The target was a GyrI-like domain-containing protein from Pseudomonadota, or possibly one domain of it: MQPTLYLVNHIVTNNFNDPDILQKFNRLWQESSHLFAGGNAVYGVYHNYRSDYKGDYTCSTATETVQEKADVLTPPETDYRIFPCTRETVPQTWQQIWQLEENGGLSRAYQADYEKYCADGSVEIHIGLKAQ

The starting design was a 94-residue minibinder: MSELERIVIDFLAEELEKAGFPSEIAEKFREFMEERDFDPDSPFEVFDLVLEFMLEEAEDEEYREEFEELLFYNPRFIWSLANRAKKKVKEARQ

Predicted structure:
């Protein structure tokens, strides 16, 4: 069962043609830094994919805690592959995901994917899978 | 070092400066890449090297907080650099 997520902030970018991608992500997380003080999981949600890996997408920061006037998103109830990691290894984990996708070892649905930053310092990256 | 490797290194160093990294860090990046062989057509190899550089610089206490924050929240920045570098190589070959 997927969590109900309350969206706090967002950016729109792509991994190929946006020279401002770093500034956008820095702004996103700077404006959302207060979420980490609450003792609850904090989420980075990748959604609104315009196509597959080459297209525009939205990255939203989110919590499971009700946020006044927040948009709400529940990730689709597809199968997910979960990649456990740490805050320090998030970049290597995404590289693994992209390598698996390139090699045919991971069939991504491109609906919603998310990073879950747990209060204990652990991280999980959830990747939505295509139906078989 | 090949012409294509030089194109990648120059592009990445310039992009680091545009992103707000100090010029001295961009020059250290050039030196780091110049000491290594890599396939200029491989975004995965480029990603690995950029990440390795950033981890190495994050151990420098003067810049540690900036690099750690960028590194842990912005794998998409590194991936974007790698993909855009591949595009530069493709254009140079045409």
């Amino acid at each position: 069962m997927q969590p109900t997520l309350y969206l706090v902030n967002h950016i729109v970018t792509n991994n190929f043609n946006d020279p401002d991608i770093l500034q956008k992500f820095n702004r996103l997380w700077q404006e959302s830094s207060h979420l980490f003080a609450g003792g609850n999981a904090v989420y980075g949600v990748y959604h609104n994919y315009r196509s597959d890996y080459k297209g525009d997408y939205t990255c939203s920061t989110a919590t499971e805690t009700v946020q006044e006037k927040a948009d709400v998103l529940t990730p689709p109830e597809t199968d997910y592959r979960i990649f456990p990691c740490t805050r320090e290894t998030v970049p290597q984990t995404w590289q693994q995901i992209w390598q698996l996708e390139e090699n045919g070892g991971l069939s991504r649905a491109y609906q919603a994917d998310y990073e879950k930053y747990c209060a204990d310092g652990s991280v999980e990256i959830h990747i939505g899978l295509k139906a078989q | 070092m090949s012409e294509l490797e030089r194109i990648v290194i120059d592009f990445l160093a310039e992009e680091l400066e545009k992103a707000g990294f100090p010029s001295e860090i961009a020059e250290k990046f050039r030196e780091f890449m110049e000491e290594r062989d890599f396939d200029p057509d491989s975004p995965f190899e480029v990603f690995d090297l950029v990440l390795e550089f950033m981890l190495e610089e994050a151990e420098d206490e003067e810049y540690r907080e900036e690099f750690e924050e960028l590194l842990f929240y912005n794998p998409r920045f590194i991936w974007s650099l790698a993909n855009r570098a591949k595009k530069k190589v493709k254009e140079a070959r045409q």

On the target, the site ran from Asn15 and Phe16, past the helical residues Leu22, Phe25 and Trp29, to a helix bearing Pro91, Gln92, Trp94, Gln95 and Trp98. Strand residues Tyr46 and Tyr57 also lined it. The binder met this surface with its third and fourth helices. All structures and binding changes came from computation, and none was checked by experiment. Each mutant was compared with the reference, the best design up to that point.

Tyrosine in place of Phe47, on the binder's third helix, was predicted to bind more tightly. The phenylalanine had rested against target Pro91, Gln95 and Trp98. Tyrosine kept the latter two contacts and hydrogen-bonded to the Pro91 backbone, so the gain probably came from adding a polar anchor while retaining the ring. This mutant became the reference.

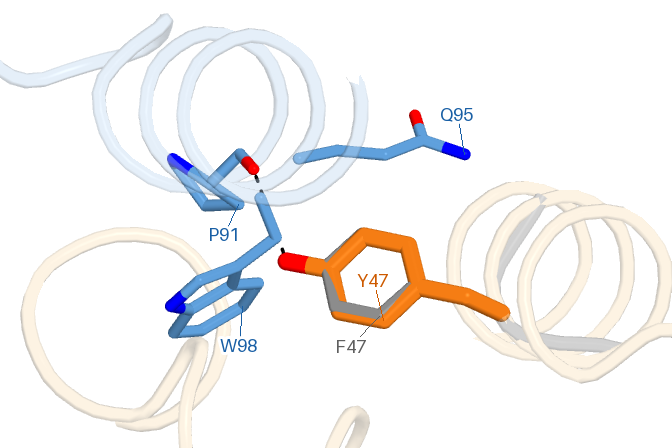
Tyrosine in place of Phe47 near target Pro91, Gln95 and Trp98, with the old side chain gray, the new one orange and target residues blue. The close-ups each come from a single predicted structure, whose polar contacts are dashed; only those that persist from model to model count as bonds in the text.

Glutamate in place of Asp48, asparagine in place of Leu51 and glutamate in place of Leu55 underperformed in silico. Glu48 preserved the hydrogen bond to target Gln95 and Glu55 added one to target Gln92, but Asn51 touched only target Pro91, where leucine had also reached Gln92. Losing nonpolar cover there may have outweighed the new bond.

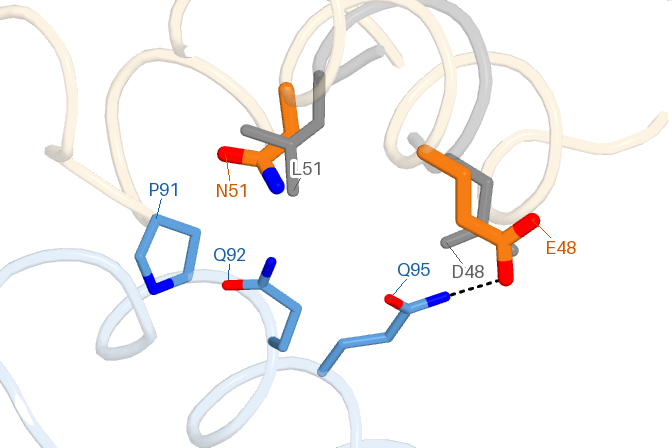
Asparagine in place of Leu51 and glutamate in place of Asp48, with target Pro91, Gln92 and Gln95.

With lysine in place of Ala19, on the first helix, the binder was predicted to bind far more weakly. Alanine had only grazed target Leu22, whereas lysine lay against it and hydrogen-bonded to the backbone of target Pro19. Meanwhile binder Ser80 lost target Ile21, and a hydrogen bond to the target Asn15 backbone passed from binder Asn83 to Ser80. The longer side chain may have disturbed the seating of the fourth helix.

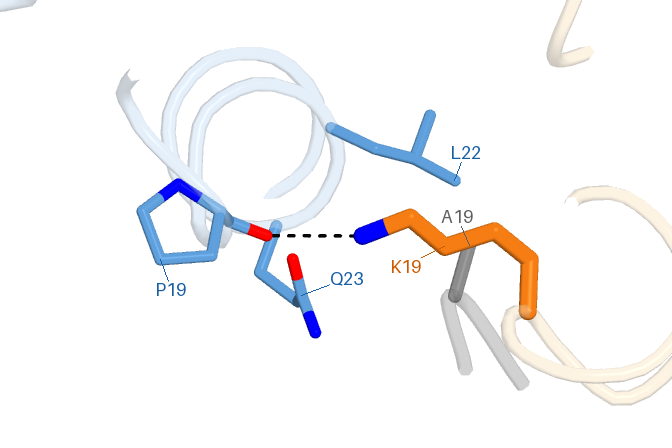
Lysine in place of Ala19, with target Pro19, Leu22 and Gln23.

Phenylalanine in place of Tyr47, glutamate in place of Leu71 and serine in place of Tyr73 performed about like the reference in silico. The hydrogen bond to target Pro91 disappeared, Ser73 gave up tyrosine's contacts with target Trp29, Tyr117 and Arg87, and position 71 stayed peripheral. The contacts did not explain why these losses cost so little.

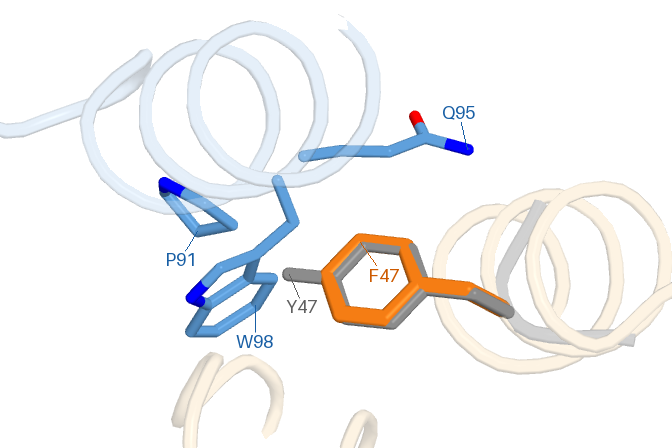
Phenylalanine in place of Tyr47, with target Pro91, Gln95 and Trp98.

Methionine in place of Phe44, glutamine in place of Tyr73 and alanine in place of Arg76 underperformed badly in silico, and the binder could not be placed reliably. Phe44 had covered target Trp98, Gln99 and Glu102, and Tyr73 had met target Trp29. Arg76 had reached into a pocket formed by target Phe25, Tyr46, Tyr57, Trp94 and Trp98. Alanine would leave that pocket largely empty, though the blame could not be assigned to one substitution.

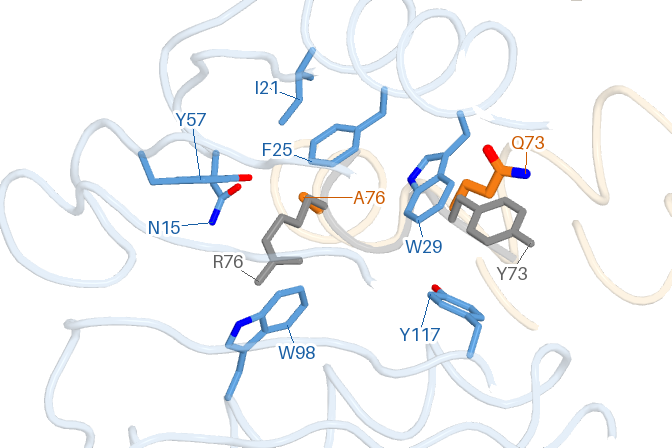
Alanine in place of Arg76 and glutamine in place of Tyr73, with target residues including Phe25, Trp29, Tyr57 and Trp98.

Aspartate in place of Glu66 left predicted binding essentially unchanged. Neither acid made a lasting contact with the target from this part of the fourth helix, although binder Phe72 lost touch with target Glu88.

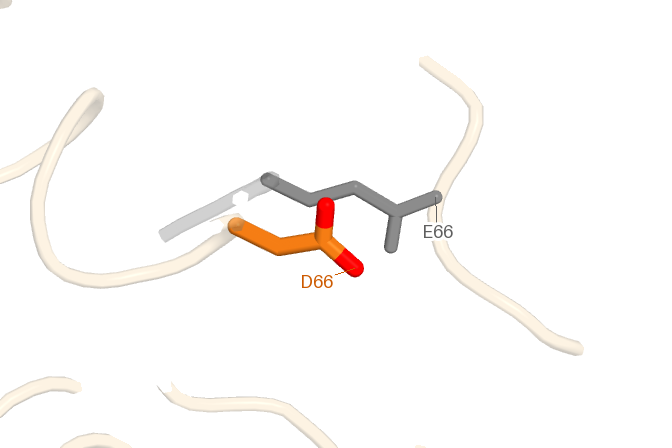
Aspartate in place of Glu66, with no target residue near enough to be drawn.

Arginine in place of Leu55, glutamine in place of Arg76 and tyrosine in place of Phe77 outperformed the reference in silico and replaced it. Arg55 hydrogen-bonded to target Gln92, which leucine had scarcely reached, and Tyr77 stayed against target Leu22. Gln76 surrendered arginine's hydrogen bonds to target Tyr46 and Tyr57 but formed one to Asn15, while still touching Phe25, Tyr46 and Trp98. A neutral amide may be easier to bury there, especially as Arg76 had sat near target Arg108 in the starting model. None of the three was tested alone.

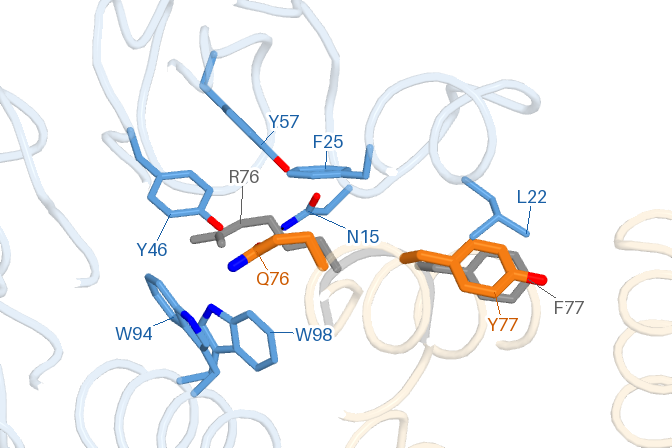
Glutamine in place of Arg76 and tyrosine in place of Phe77, with target residues including Asn15, Leu22, Phe25, Tyr46 and Trp98.

Isoleucine in place of Pro75 made no clear difference to predicted binding. Both residues lay against target Pro91 and Trp94, suggesting that either nonpolar shape served. A few contacts elsewhere lapsed, including that of binder Gln76 with target Trp98.

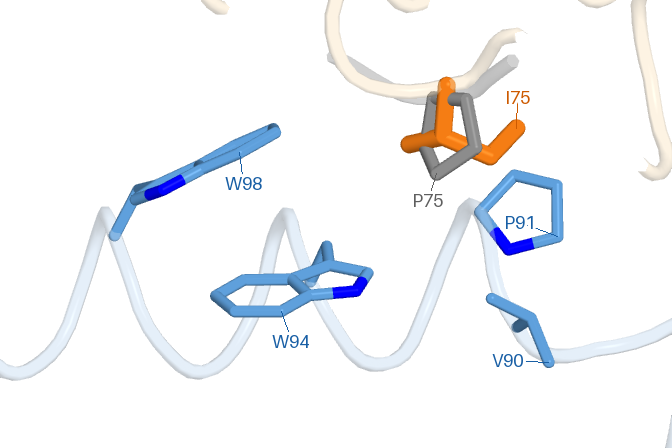
Isoleucine in place of Pro75, with target Val90, Pro91, Trp94 and Trp98.

Histidine in place of Tyr73 came out level with the reference in silico. Tyrosine had leaned on target Trp29, while the smaller ring only brushed it and target Phe25. That contact apparently contributed little.

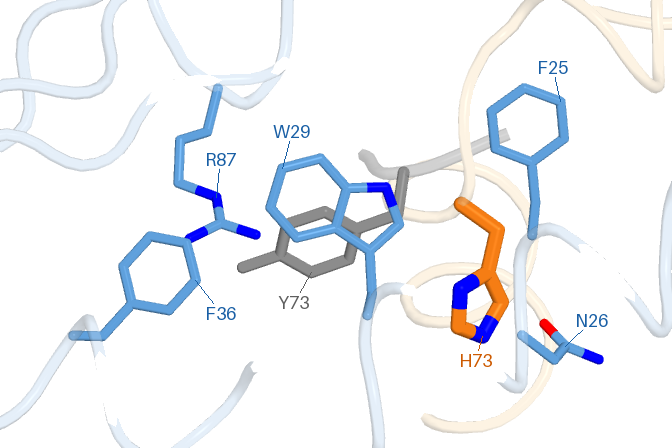
Histidine in place of Tyr73, with target residues including Phe25, Trp29 and Arg87.

Aspartate in place of Glu66, threonine in place of Glu69 and tyrosine in place of Phe72 were predicted to bind about as tightly as the reference. Asp66 remained clear of the target, and Thr69 gained only a glancing contact with target Asn26. Tyr72 met target Arg87 and Glu88 as phenylalanine had, with no new hydrogen bond from its hydroxyl.

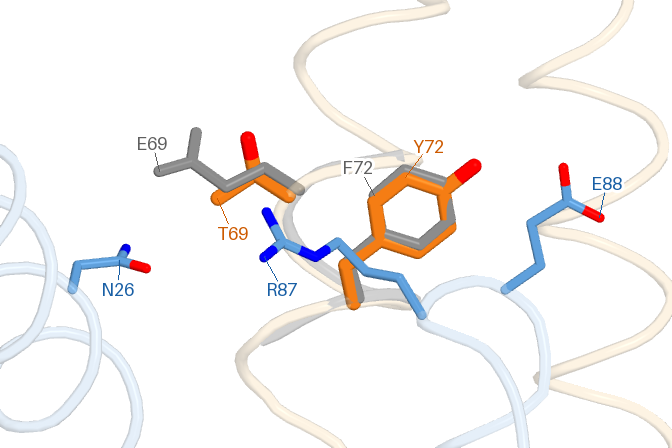
Tyrosine in place of Phe72 and threonine in place of Glu69, with target Asn26, Arg87 and Glu88.

The mutant with isoleucine in place of Phe44, tyrosine in place of Leu51 and tyrosine in place of Asn83 was predicted to bind much more weakly. Ile44 kept target Gln99 but lost Trp98 and Glu102. Tyr51 shifted from target Pro91 to Gln92, and binder Arg55 lost its hold on that glutamine. Tyr83 reached target Tyr53 but forfeited the hydrogen bond to the target Asn15 backbone. Any of these losses could have mattered.

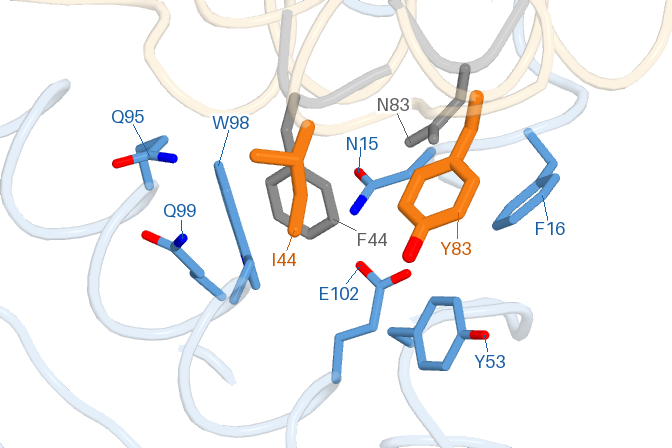
Isoleucine in place of Phe44 and tyrosine in place of Asn83, with target residues including Asn15, Phe16, Tyr53, Trp98 and Gln99.

Methionine in place of Leu51 and leucine in place of Phe72 were predicted to bind more tightly, giving a new reference. Met51 spanned target Pro91 and Gln92, where leucine in the previous reference touched only Pro91. Leu72 kept target Arg87 and exchanged Glu88 for Val90, and binder Leu71 settled against target Pro91. Together the pair seemed to improve the nonpolar fit around the start of this target helix.

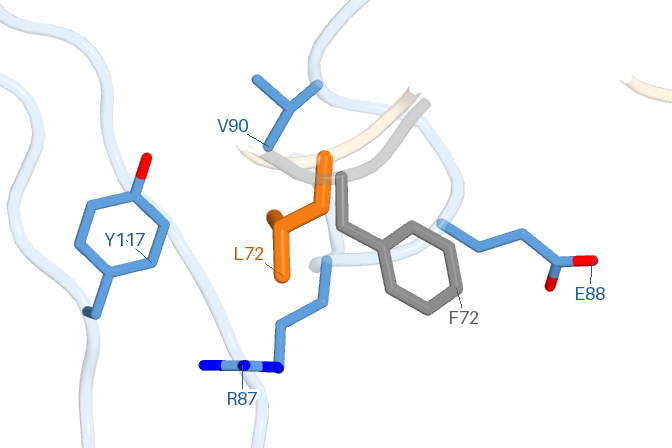
Leucine in place of Phe72, with target Arg87, Glu88, Val90 and Tyr117.

Histidine in place of Tyr73 and tyrosine in place of Trp79 brought no appreciable change in silico. His73 kept target Trp29, lost the hydrogen bond to Arg87 and picked up Tyr117. Tyr79 touched target Asn15 and Trp98 just as tryptophan had, so a smaller aromatic ring appeared sufficient.

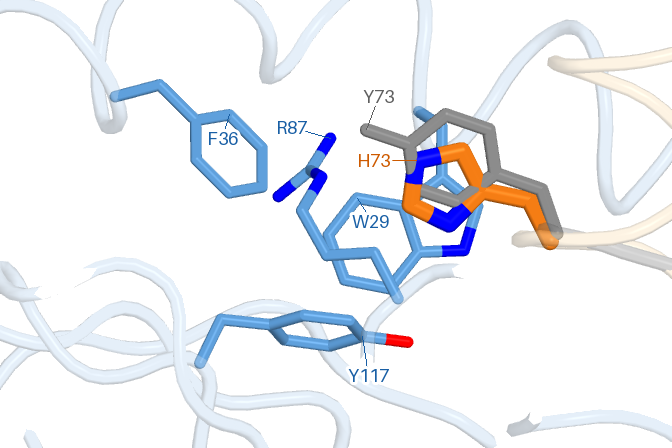
Histidine in place of Tyr73, with target Trp29, Phe36, Arg87 and Tyr117.

Arginine in place of Tyr47, glutamine in place of Met51 and leucine in place of Tyr77 fell far short of the reference in silico, with no trustworthy model of the complex. Tyr47 and Met51 had jointly covered target Pro91, and Tyr77 had lain across target Ile21 and Leu22. Putting charged and polar groups over the proline was a plausible cause, but the lost ring at 77 could also have contributed.

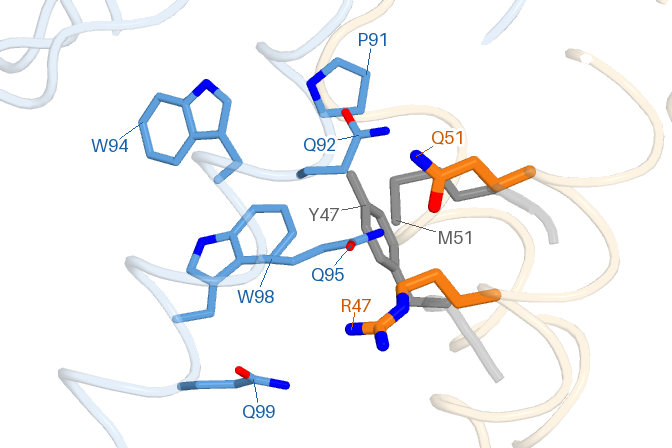
Arginine in place of Tyr47 and glutamine in place of Met51, with target residues including Pro91, Gln92, Gln95 and Trp98.

Histidine in place of Tyr73, this time alone on the current reference, left predicted binding much the same. It held target Trp29 without tyrosine's hydrogen bond to target Arg87, and binder Leu72 slipped off target Val90. Neither contact seemed essential.

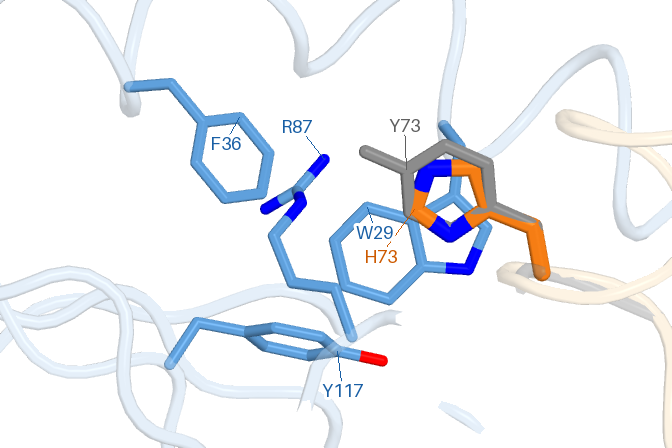
Histidine in place of Tyr73, shown beside target Trp29, Phe36, Arg87 and Tyr117.

Leucine in place of Ala19, aspartate in place of Glu66 and tyrosine in place of Leu72 underperformed by a wide margin in silico. Leu19 pressed against target Leu22, while binder Tyr77 lost target Ile21. Tyr72 traded target Arg87 and Val90 for Glu88, and Asp66 remained out of contact. Since Asp66 and Tyr72 had been tolerated on an earlier reference, and lysine at 19 had not, bulk at 19 was the likeliest cause.

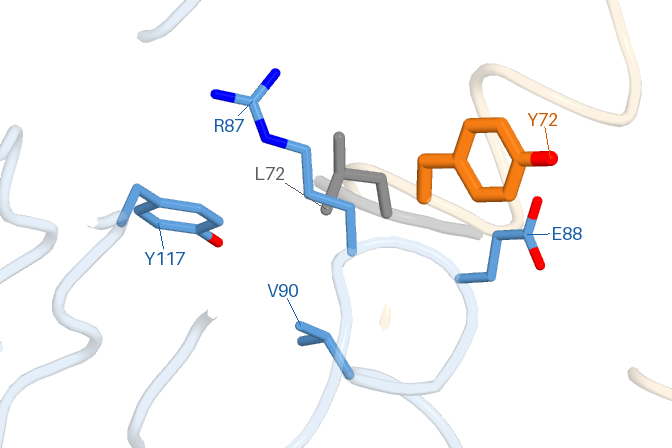
Tyrosine in place of Leu72, with target Arg87, Glu88, Val90 and Tyr117.

With phenylalanine in place of Leu72 and tyrosine in place of Asn74, the binder was predicted to bind more weakly. Phe72 kept target Arg87 but lost Val90. Tyr74 retained asparagine's contact with target Leu22 and a hydrogen bond to Asn26, and added Phe25, yet binder Tyr77 lost target Ile21. The larger rings may have displaced the fourth helix.

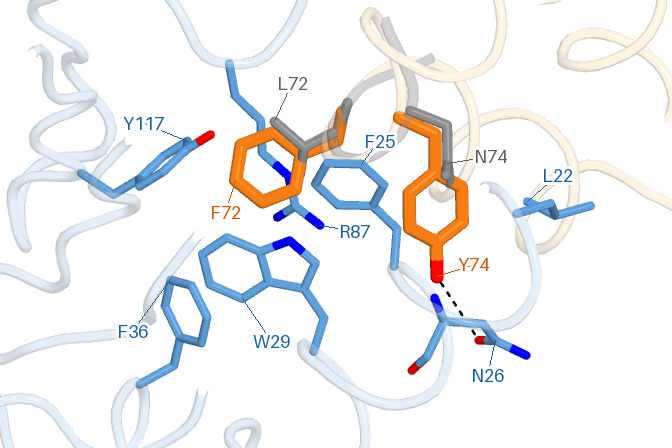
Tyrosine in place of Asn74 and phenylalanine in place of Leu72, with target residues including Leu22, Phe25, Asn26 and Arg87.

The best design overall carried Tyr47, Met51, Arg55, Leu72, Gln76 and Tyr77. It had a confidently modelled interface and far outperformed the starting design in silico.

Its sequence was: MSELERIVIDFLAEELEKAGFPSEIAEKFREFMEERDFDPDSPFEVYDLVMEFMREEAEDEEYREEFEELLLYNPQYIWSLANRAKKKVKEARQ

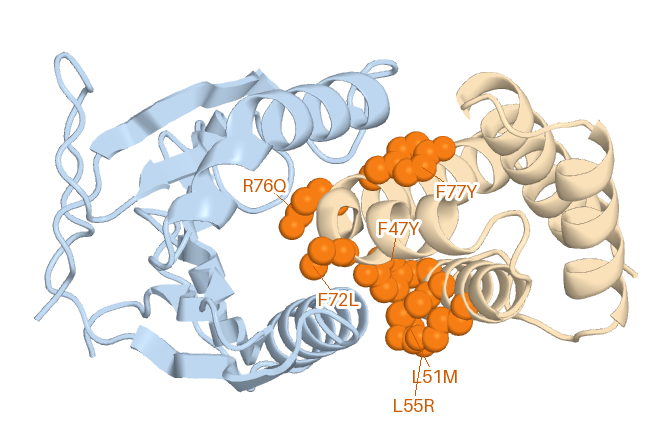
The final complex, with the target pale blue, the binder pale orange and the side chains that differ from the start as orange spheres.

The predictions favored close coverage of the target's Pro91 to Trp98 stretch. On the binder's third helix, that meant tyrosine at 47 bonding to the target Pro91 backbone, the only gain isolated by a single substitution. Beside it, they favored phenylalanine at 44, flexible nonpolar methionine at 51, and aspartate at 48 and arginine at 55 bonding to target Gln95 and Gln92. On the fourth helix, they favored leucine at 72 near target Val90, glutamine at 76 in the aromatic pocket, an aromatic ring at 77 over target Leu22, and asparagines at 74 and 83 bonding to target Asn26 and Asn15. Most of these preferences rested on combined substitutions. Binder positions 66, 73, 75 and 79 tolerated conservative or nonpolar replacements suited to their surroundings. The predictions argued most directly against enlarging binder Ala19, and more tentatively against polar side chains at 51, arginine at 47, losing the ring at 44 or cutting 76 back to alanine.